The target was a Nudix hydrolase domain-containing protein from the Parcubacteria group.

Target sequence: MSLRHAAAIIIRDQKVLLIKRSDQEDSEPNKWCAPNETLKEGERPADGVVRGVKEELAMRFTIEKQLLDHAYQEHTTFVFVGTADGDIVPALDEVSEYGWFSYGDAKQLVFAYDYDKVIENLHTLGLIEN

Starting nanobody, numbered sequentially rather than by an antibody scheme: DVQLQASGGGSVQAGGSLRLSCVASQNISIFETMGWYRQVPGSQRERVALIFGESTYYAGSVEGRFTISRDNAKNSIYLQMNNLKPEDSAVYYCRAYRDSIYWGQGTQVTVSS

A model of the two together, with the target as the first chain:
Amino acid sequence: MSLRHAAAIIIRDQKVLLIKRSDQEDSEPNKWCAPNETLKEGERPADGVVRGVKEELAMRFTIEKQLLDHAYQEHTTFVFVGTADGDIVPALDEVSEYGWFSYGDAKQLVFAYDYDKVIENLHTLGLIEN
Amino acid sequence: DVQLQASGGGSVQAGGSLRLSCVASQNISIFETMGWYRQVPGSQRERVALIFGESTYYAGSVEGRFTISRDNAKNSIYLQMNNLKPEDSAVYYCRAYRDSIYWGQGTQVTVSS
């Protein structure tokens, strides 16, 4: 299993798109995170995040900038900010719920994999607000 | 220590324009974000405009009327405010972030009807 992952930060109107992990997930079920994907061996993080958003949400993700990597235990997640086109069609075996969250609303969620630290960084940068 | 000096506020009639400037004591390329916030008494400070990398973000209420820009050679960011409205009246602050958040002194903008 790869220890490398990529996450998509999709921002609209100072809110971020978050997903709730399905109750069928082996790890951290029913917790919130950004759309993310485990990288394949040799896969570039930028390619993996675009693939992951397509597979999880049926959207086309266009990268604008990379943020600091997110570390959780021995795992590294490469984090990208960008835009996404298309209607959201969640892959229900992986994603049970989704929404657009302000910083204040996001702080009330229970996060997988320390993604609350990712949310705090977005607010510190000024990308999302209350 | 980083210092930010904001200027360019003043009084203007509705429909007028103002340009705010913020000069940093250090090379502004070191900051991850720089931006403009505003505050009306009794309210929280709200984000007006933000530069992050090559991208710019605006509050919905100012989009199309305000333009944030930067000039690295002058260590400055600007806020061009066009078609000003009374609801734009506030104290405007510049903000920079790298390892810490830095705020400039406020500059008052007053728009009369």

All structures and binding outcomes described here were computed, and none was measured in an experiment.

## Trial 1: Gly53Lys

Gly53Lys, in CDR2, made predicted binding weaker. The glycine had only grazed the target's Lys65, and with lysine there the nanobody could not be placed confidently. A long, positive side chain may have been unwelcome beside another lysine. The starting design remained the baseline.

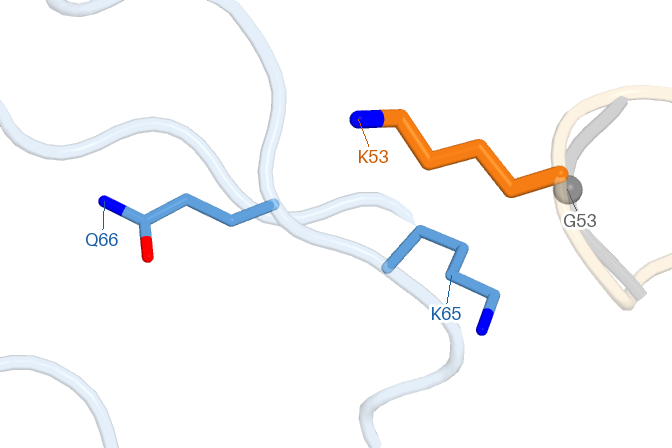
Gly53Lys beside target Lys65 and Gln66, with the old side chain in gray, the new one in orange and target residues in blue. Dashes in these pictures mark polar contacts in a single prediction; the text goes by what most predictions agree on, which may be fewer bonds.

## Trial 2: Arg95Ile/Tyr97His

Predicted affinity fell sharply with Arg95Ile/Tyr97His in CDR3. Arg95 had hydrogen-bonded to the backbone of target Thr124, while Tyr97 lay against target Thr124 and Leu125. No reliable pose emerged. An isoleucine side chain cannot form that bond, although either substitution could have caused the loss.

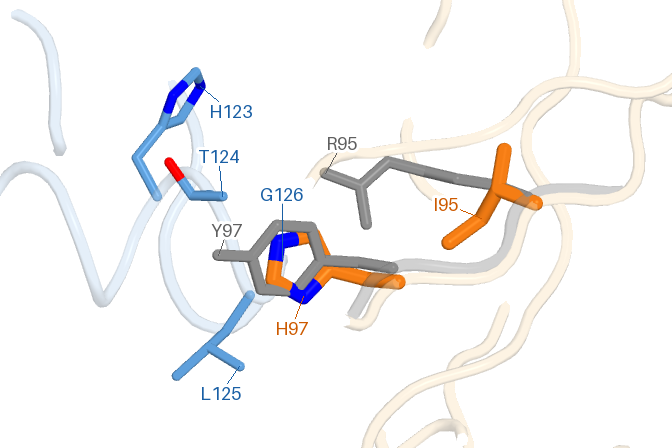
Arg95Ile/Tyr97His laid onto the baseline pose, near target Thr124 and Leu125.

## Trial 3: Phe52Leu

Phe52Leu, in CDR2, gave much stronger predicted binding and became the baseline. The phenylalanine had touched target Lys65, Leu67, Val81 and Leu127, and the leucine kept Lys65 and Leu127. These contacts alone did not explain the gain. Perhaps a smaller, more flexible hydrophobic side chain fitted this surface more easily than a rigid ring.

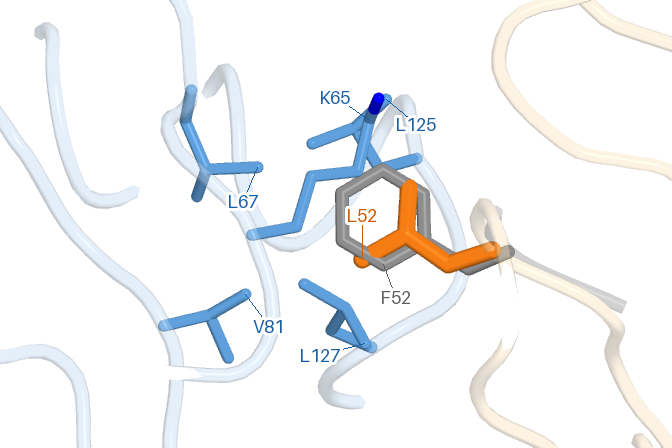
Phe52Leu among target Lys65, Leu67, Val81, Leu125 and Leu127.

## Trial 4: Ile101Ser

With Ile101Ser in CDR3, predicted affinity fell steeply. Neither residue made steady contact with the target, yet the hydrogen bond between framework Tyr37 and target Glu129 disappeared. The effect may have been indirect, with the hydrophobic isoleucine supporting a loop shape that a small, polar serine could not.

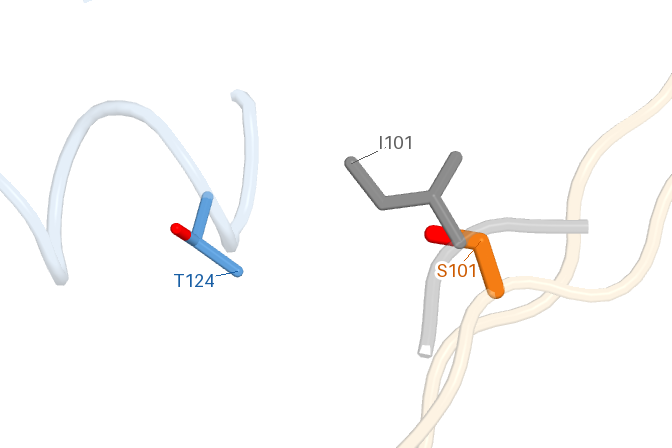
Ile101Ser shown with target Thr124.

## Trial 5: Leu52Tyr/Arg95Glu

Leu52Tyr/Arg95Glu left predicted binding far weaker, and the pose became uncertain. Tyrosine put a ring back where leucine had met target Lys65 and Leu127. Glutamate reversed the charge at binder position 95 and could not replace arginine as a hydrogen-bond donor to target Thr124. Both were plausible causes.

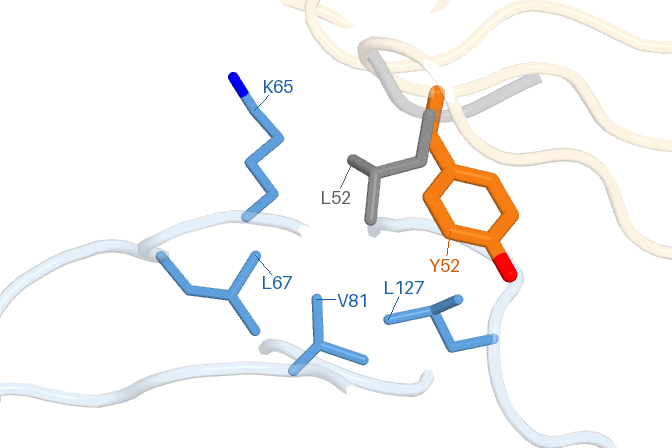
Leu52Tyr laid onto the baseline pose, among target Lys65, Leu67, Val81 and Leu127.

## Trial 6: Leu52Arg/Tyr97Val

Leu52Arg/Tyr97Val brought a large fall in predicted affinity, with no dependable model of the complex. Arginine introduced a charge where leucine had rested against the target's positive Lys65 and nonpolar Leu127. Valine replaced the ring beside target Thr124 and Leu125, so the loss could not be assigned to charge alone.

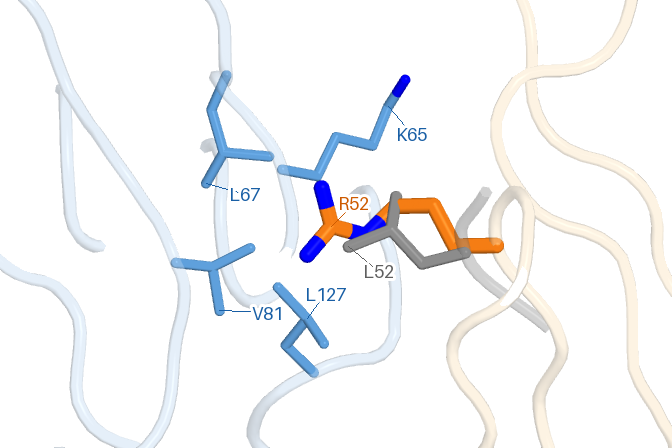
Leu52Arg laid onto the baseline pose, among target Lys65, Leu67, Val81 and Leu127.

## Trial 7: Tyr97Phe

Predicted binding was weaker after Tyr97Phe. This CDR3 substitution removed only a hydroxyl group, and the ring still lay against target Thr124 and Leu125. The contacts therefore offered no explanation for the decline.

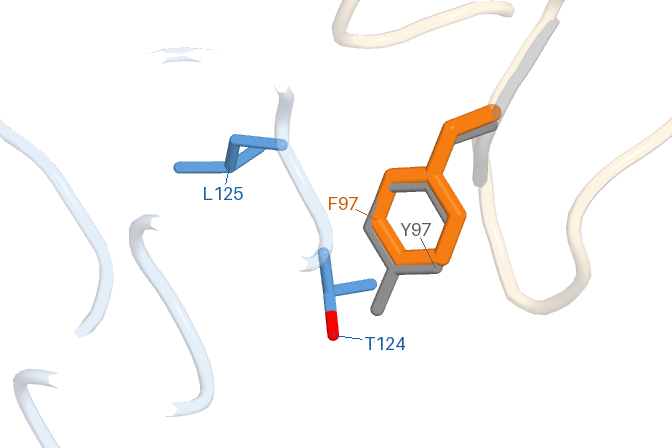
Tyr97Phe beside target Thr124 and Leu125.

## Trial 8: Leu50Tyr/Ser55Ala

The CDR2 pair Leu50Tyr/Ser55Ala made predicted binding much weaker. Leu50 had nestled against target Gly126 and Leu127, and Ser55 had hydrogen-bonded to target Glu64. The variant could not be positioned reliably. Tyrosine may have been too bulky for that target loop, though alanine also removed the serine's hydroxyl.

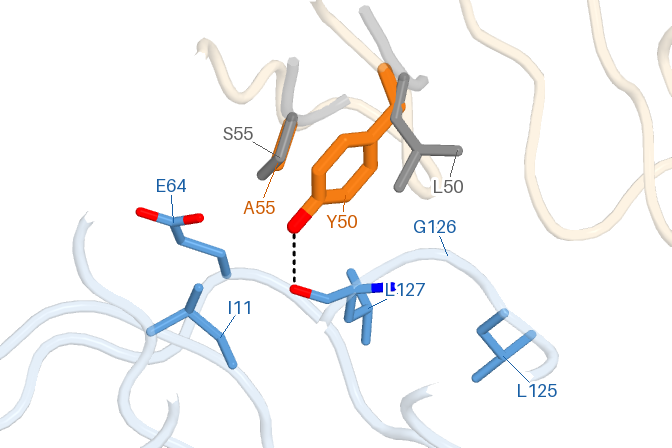
Leu50Tyr/Ser55Ala with target Glu64, Gly126 and Leu127.

## Trial 9: Leu50Ile

Predicted affinity fell with Leu50Ile. Isoleucine kept the contact with target Gly126 but lost Leu127. Elsewhere, binder Leu52 picked up target Leu125, while binder Tyr37 lost its hydrogen bond to target Glu129. Isoleucine matches leucine in size but branches closer to the backbone, which suggested that shape mattered here.

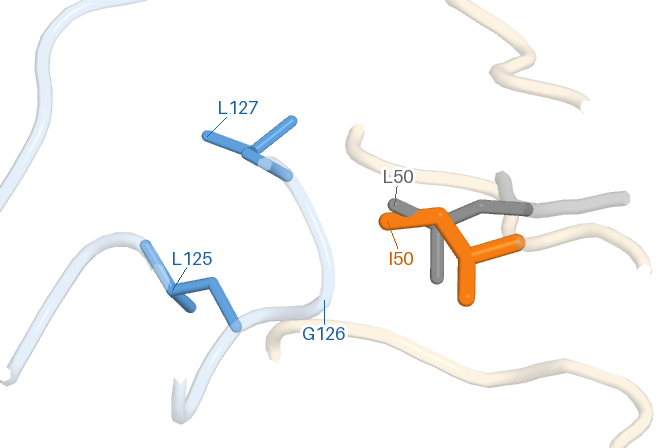
Leu50Ile beside target Leu125, Gly126 and Leu127.

## Trial 10: Ser55Ala/Tyr97Ala

With Ser55Ala/Tyr97Ala, predicted affinity rose, and both substitutions joined Phe52Leu in the baseline. Ala55 touched target Glu64 without the serine's hydrogen bond, and Ala97 kept target Leu125 but gave up Thr124.

Other binder residues shifted too. Glu32 formed a salt bridge with target Lys65, Leu52 reached target Val81, and Ile101 met target Thr124, while Arg47 lost contact with target Glu129. The smaller side chains may have let the nanobody settle differently, but neither substitution was tested alone.

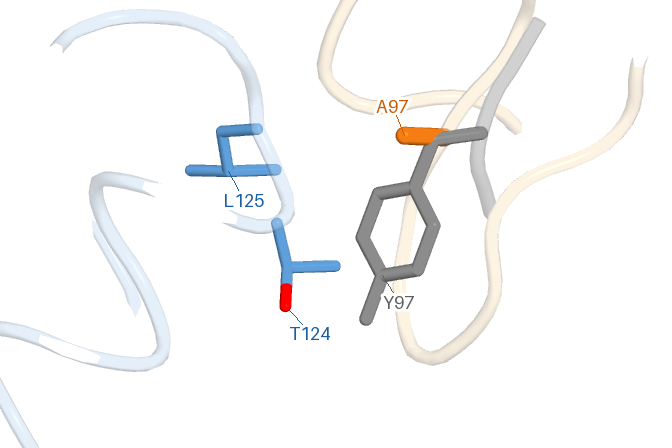
Tyr97Ala beside target Thr124 and Leu125.

## Trial 11: Tyr57Met/Arg95Ser

Tyr57Met/Arg95Ser gave far weaker predicted binding than the new baseline. In that baseline, Tyr57 of CDR2 had hydrogen-bonded to target Glu64 and leaned on target Leu127. Methionine lacked the hydroxyl, and serine was probably too short to reproduce arginine's bond to target Thr124. No trustworthy pose emerged, and the two effects could not be separated.

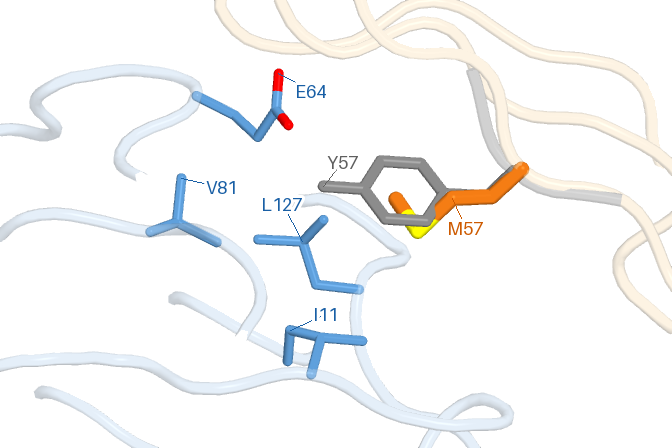
Tyr57Met with target Ile11, Glu64, Val81 and Leu127.

## Trial 12: Leu50Trp

After Leu50Trp, predicted affinity fell sharply. Leucine had fitted against target Gly126 and Leu127, whereas the tryptophan variant found no convincing placement. Its large double ring probably crowded the target loop, as tyrosine may have done earlier.

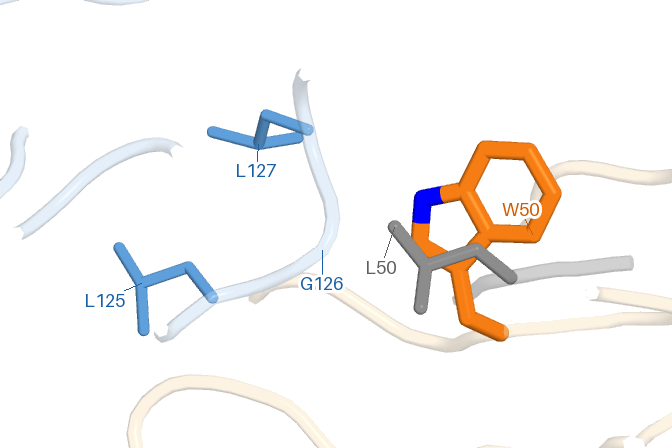
Leu50Trp beside target Leu125, Gly126 and Leu127.

## Trial 13: Tyr57Ile

Tyr57Ile resulted in weaker predicted binding. Isoleucine lost the hydrogen bond to target Glu64 and only brushed target Leu127. Binder Leu50 and Leu52 also lost their hold on Leu127, suggesting that the tyrosine had helped organize the hydrophobic cluster around it.

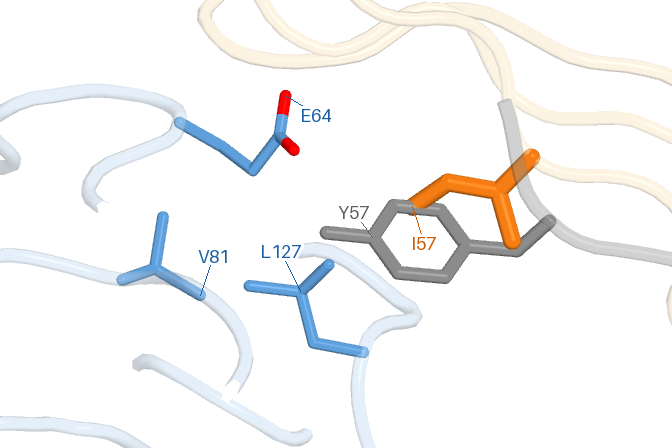
Tyr57Ile with target Glu64, Val81 and Leu127.

## Trial 14: Arg95Gln/Ile101Thr

Predicted binding was much weaker with Arg95Gln/Ile101Thr in CDR3. Glutamine lost arginine's hydrogen bond to the backbone of target Thr124 and merely skimmed Thr124 and Leu125. Thr101 bonded to that backbone instead, replacing isoleucine's nonpolar contact. Binder Leu50 also lost target Gly126, and binder Tyr57 lost target Leu127. A hydrogen bond from a different position apparently did not compensate.

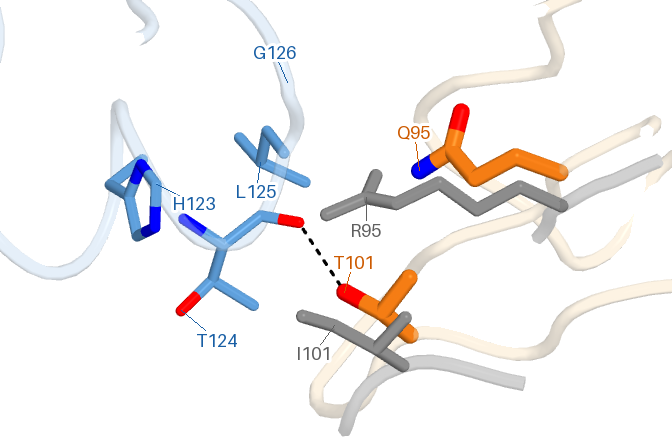
Arg95Gln/Ile101Thr beside target His123, Thr124, Leu125 and Gly126.

## Trial 15: Thr33Lys/Ala97Val

Thr33Lys/Ala97Val produced a steep fall in predicted affinity and left the pose in doubt. Thr33, in CDR1, had both touched target Leu125 and hydrogen-bonded to its backbone, and Ala97 had touched the same leucine. Lysine may have broken that bond, and either larger side chain could have crowded the site.

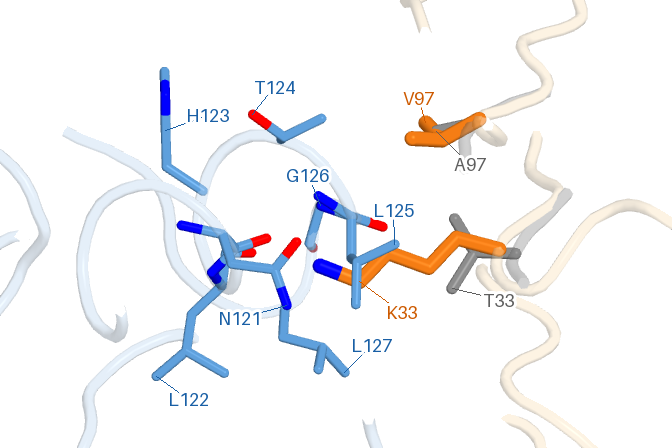
Thr33Lys/Ala97Val laid onto the baseline pose, along target residues Asn121 to Leu127.

## The resulting design

The best design came from trial 10 and carried Phe52Leu/Ser55Ala/Tyr97Ala. Its predicted binding was far stronger than that of the starting nanobody, and its interface was modelled with confidence.

Final sequence: DVQLQASGGGSVQAGGSLRLSCVASQNISIFETMGWYRQVPGSQRERVALILGEATYYAGSVEGRFTISRDNAKNSIYLQMNNLKPEDSAVYYCRAARDSIYWGQGTQVTVSS

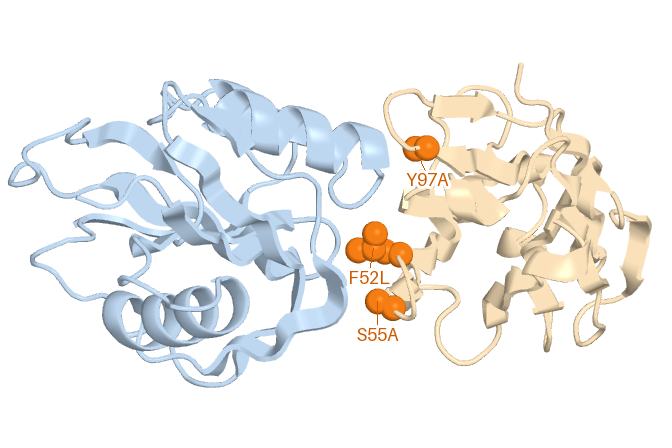
The final complex, with the target in pale blue, the binder in pale orange and the Phe52Leu/Ser55Ala/Tyr97Ala side chains as orange spheres.

## What this target wanted

The predictions favored a binder that gripped the target from Thr124 to Leu127 through backbone hydrogen bonds and closely fitted hydrophobic contacts. Binder Arg95, Thr33 and Arg47 bonded to the backbones of target Thr124, Leu125 and Gly126, respectively. Every variant that replaced Arg95 or Thr33 fared much worse, although each carried a second substitution.

Around target Leu127, the preferred binder residues were leucines at 50 and 52 and a tyrosine at 57 that also hydrogen-bonded to target Glu64. In the final model, Leu52 also touched target Lys65, Leu67 and Val81. Alanines at 55 and 97 were favored as a pair, and Gly53 and the hydrophobic Ile101 were best retained. Binder Glu32 and Tyr37 added polar links to target Lys65 and Glu129, though, like Arg47, they were never varied.

The predictions argued against large rings or branching near the backbone at binder position 50, lysine at 53, isoleucine at 57 and serine at 101. At 52 they clearly preferred leucine to phenylalanine, and paired substitutions gave more tentative reasons to avoid tyrosine or arginine there.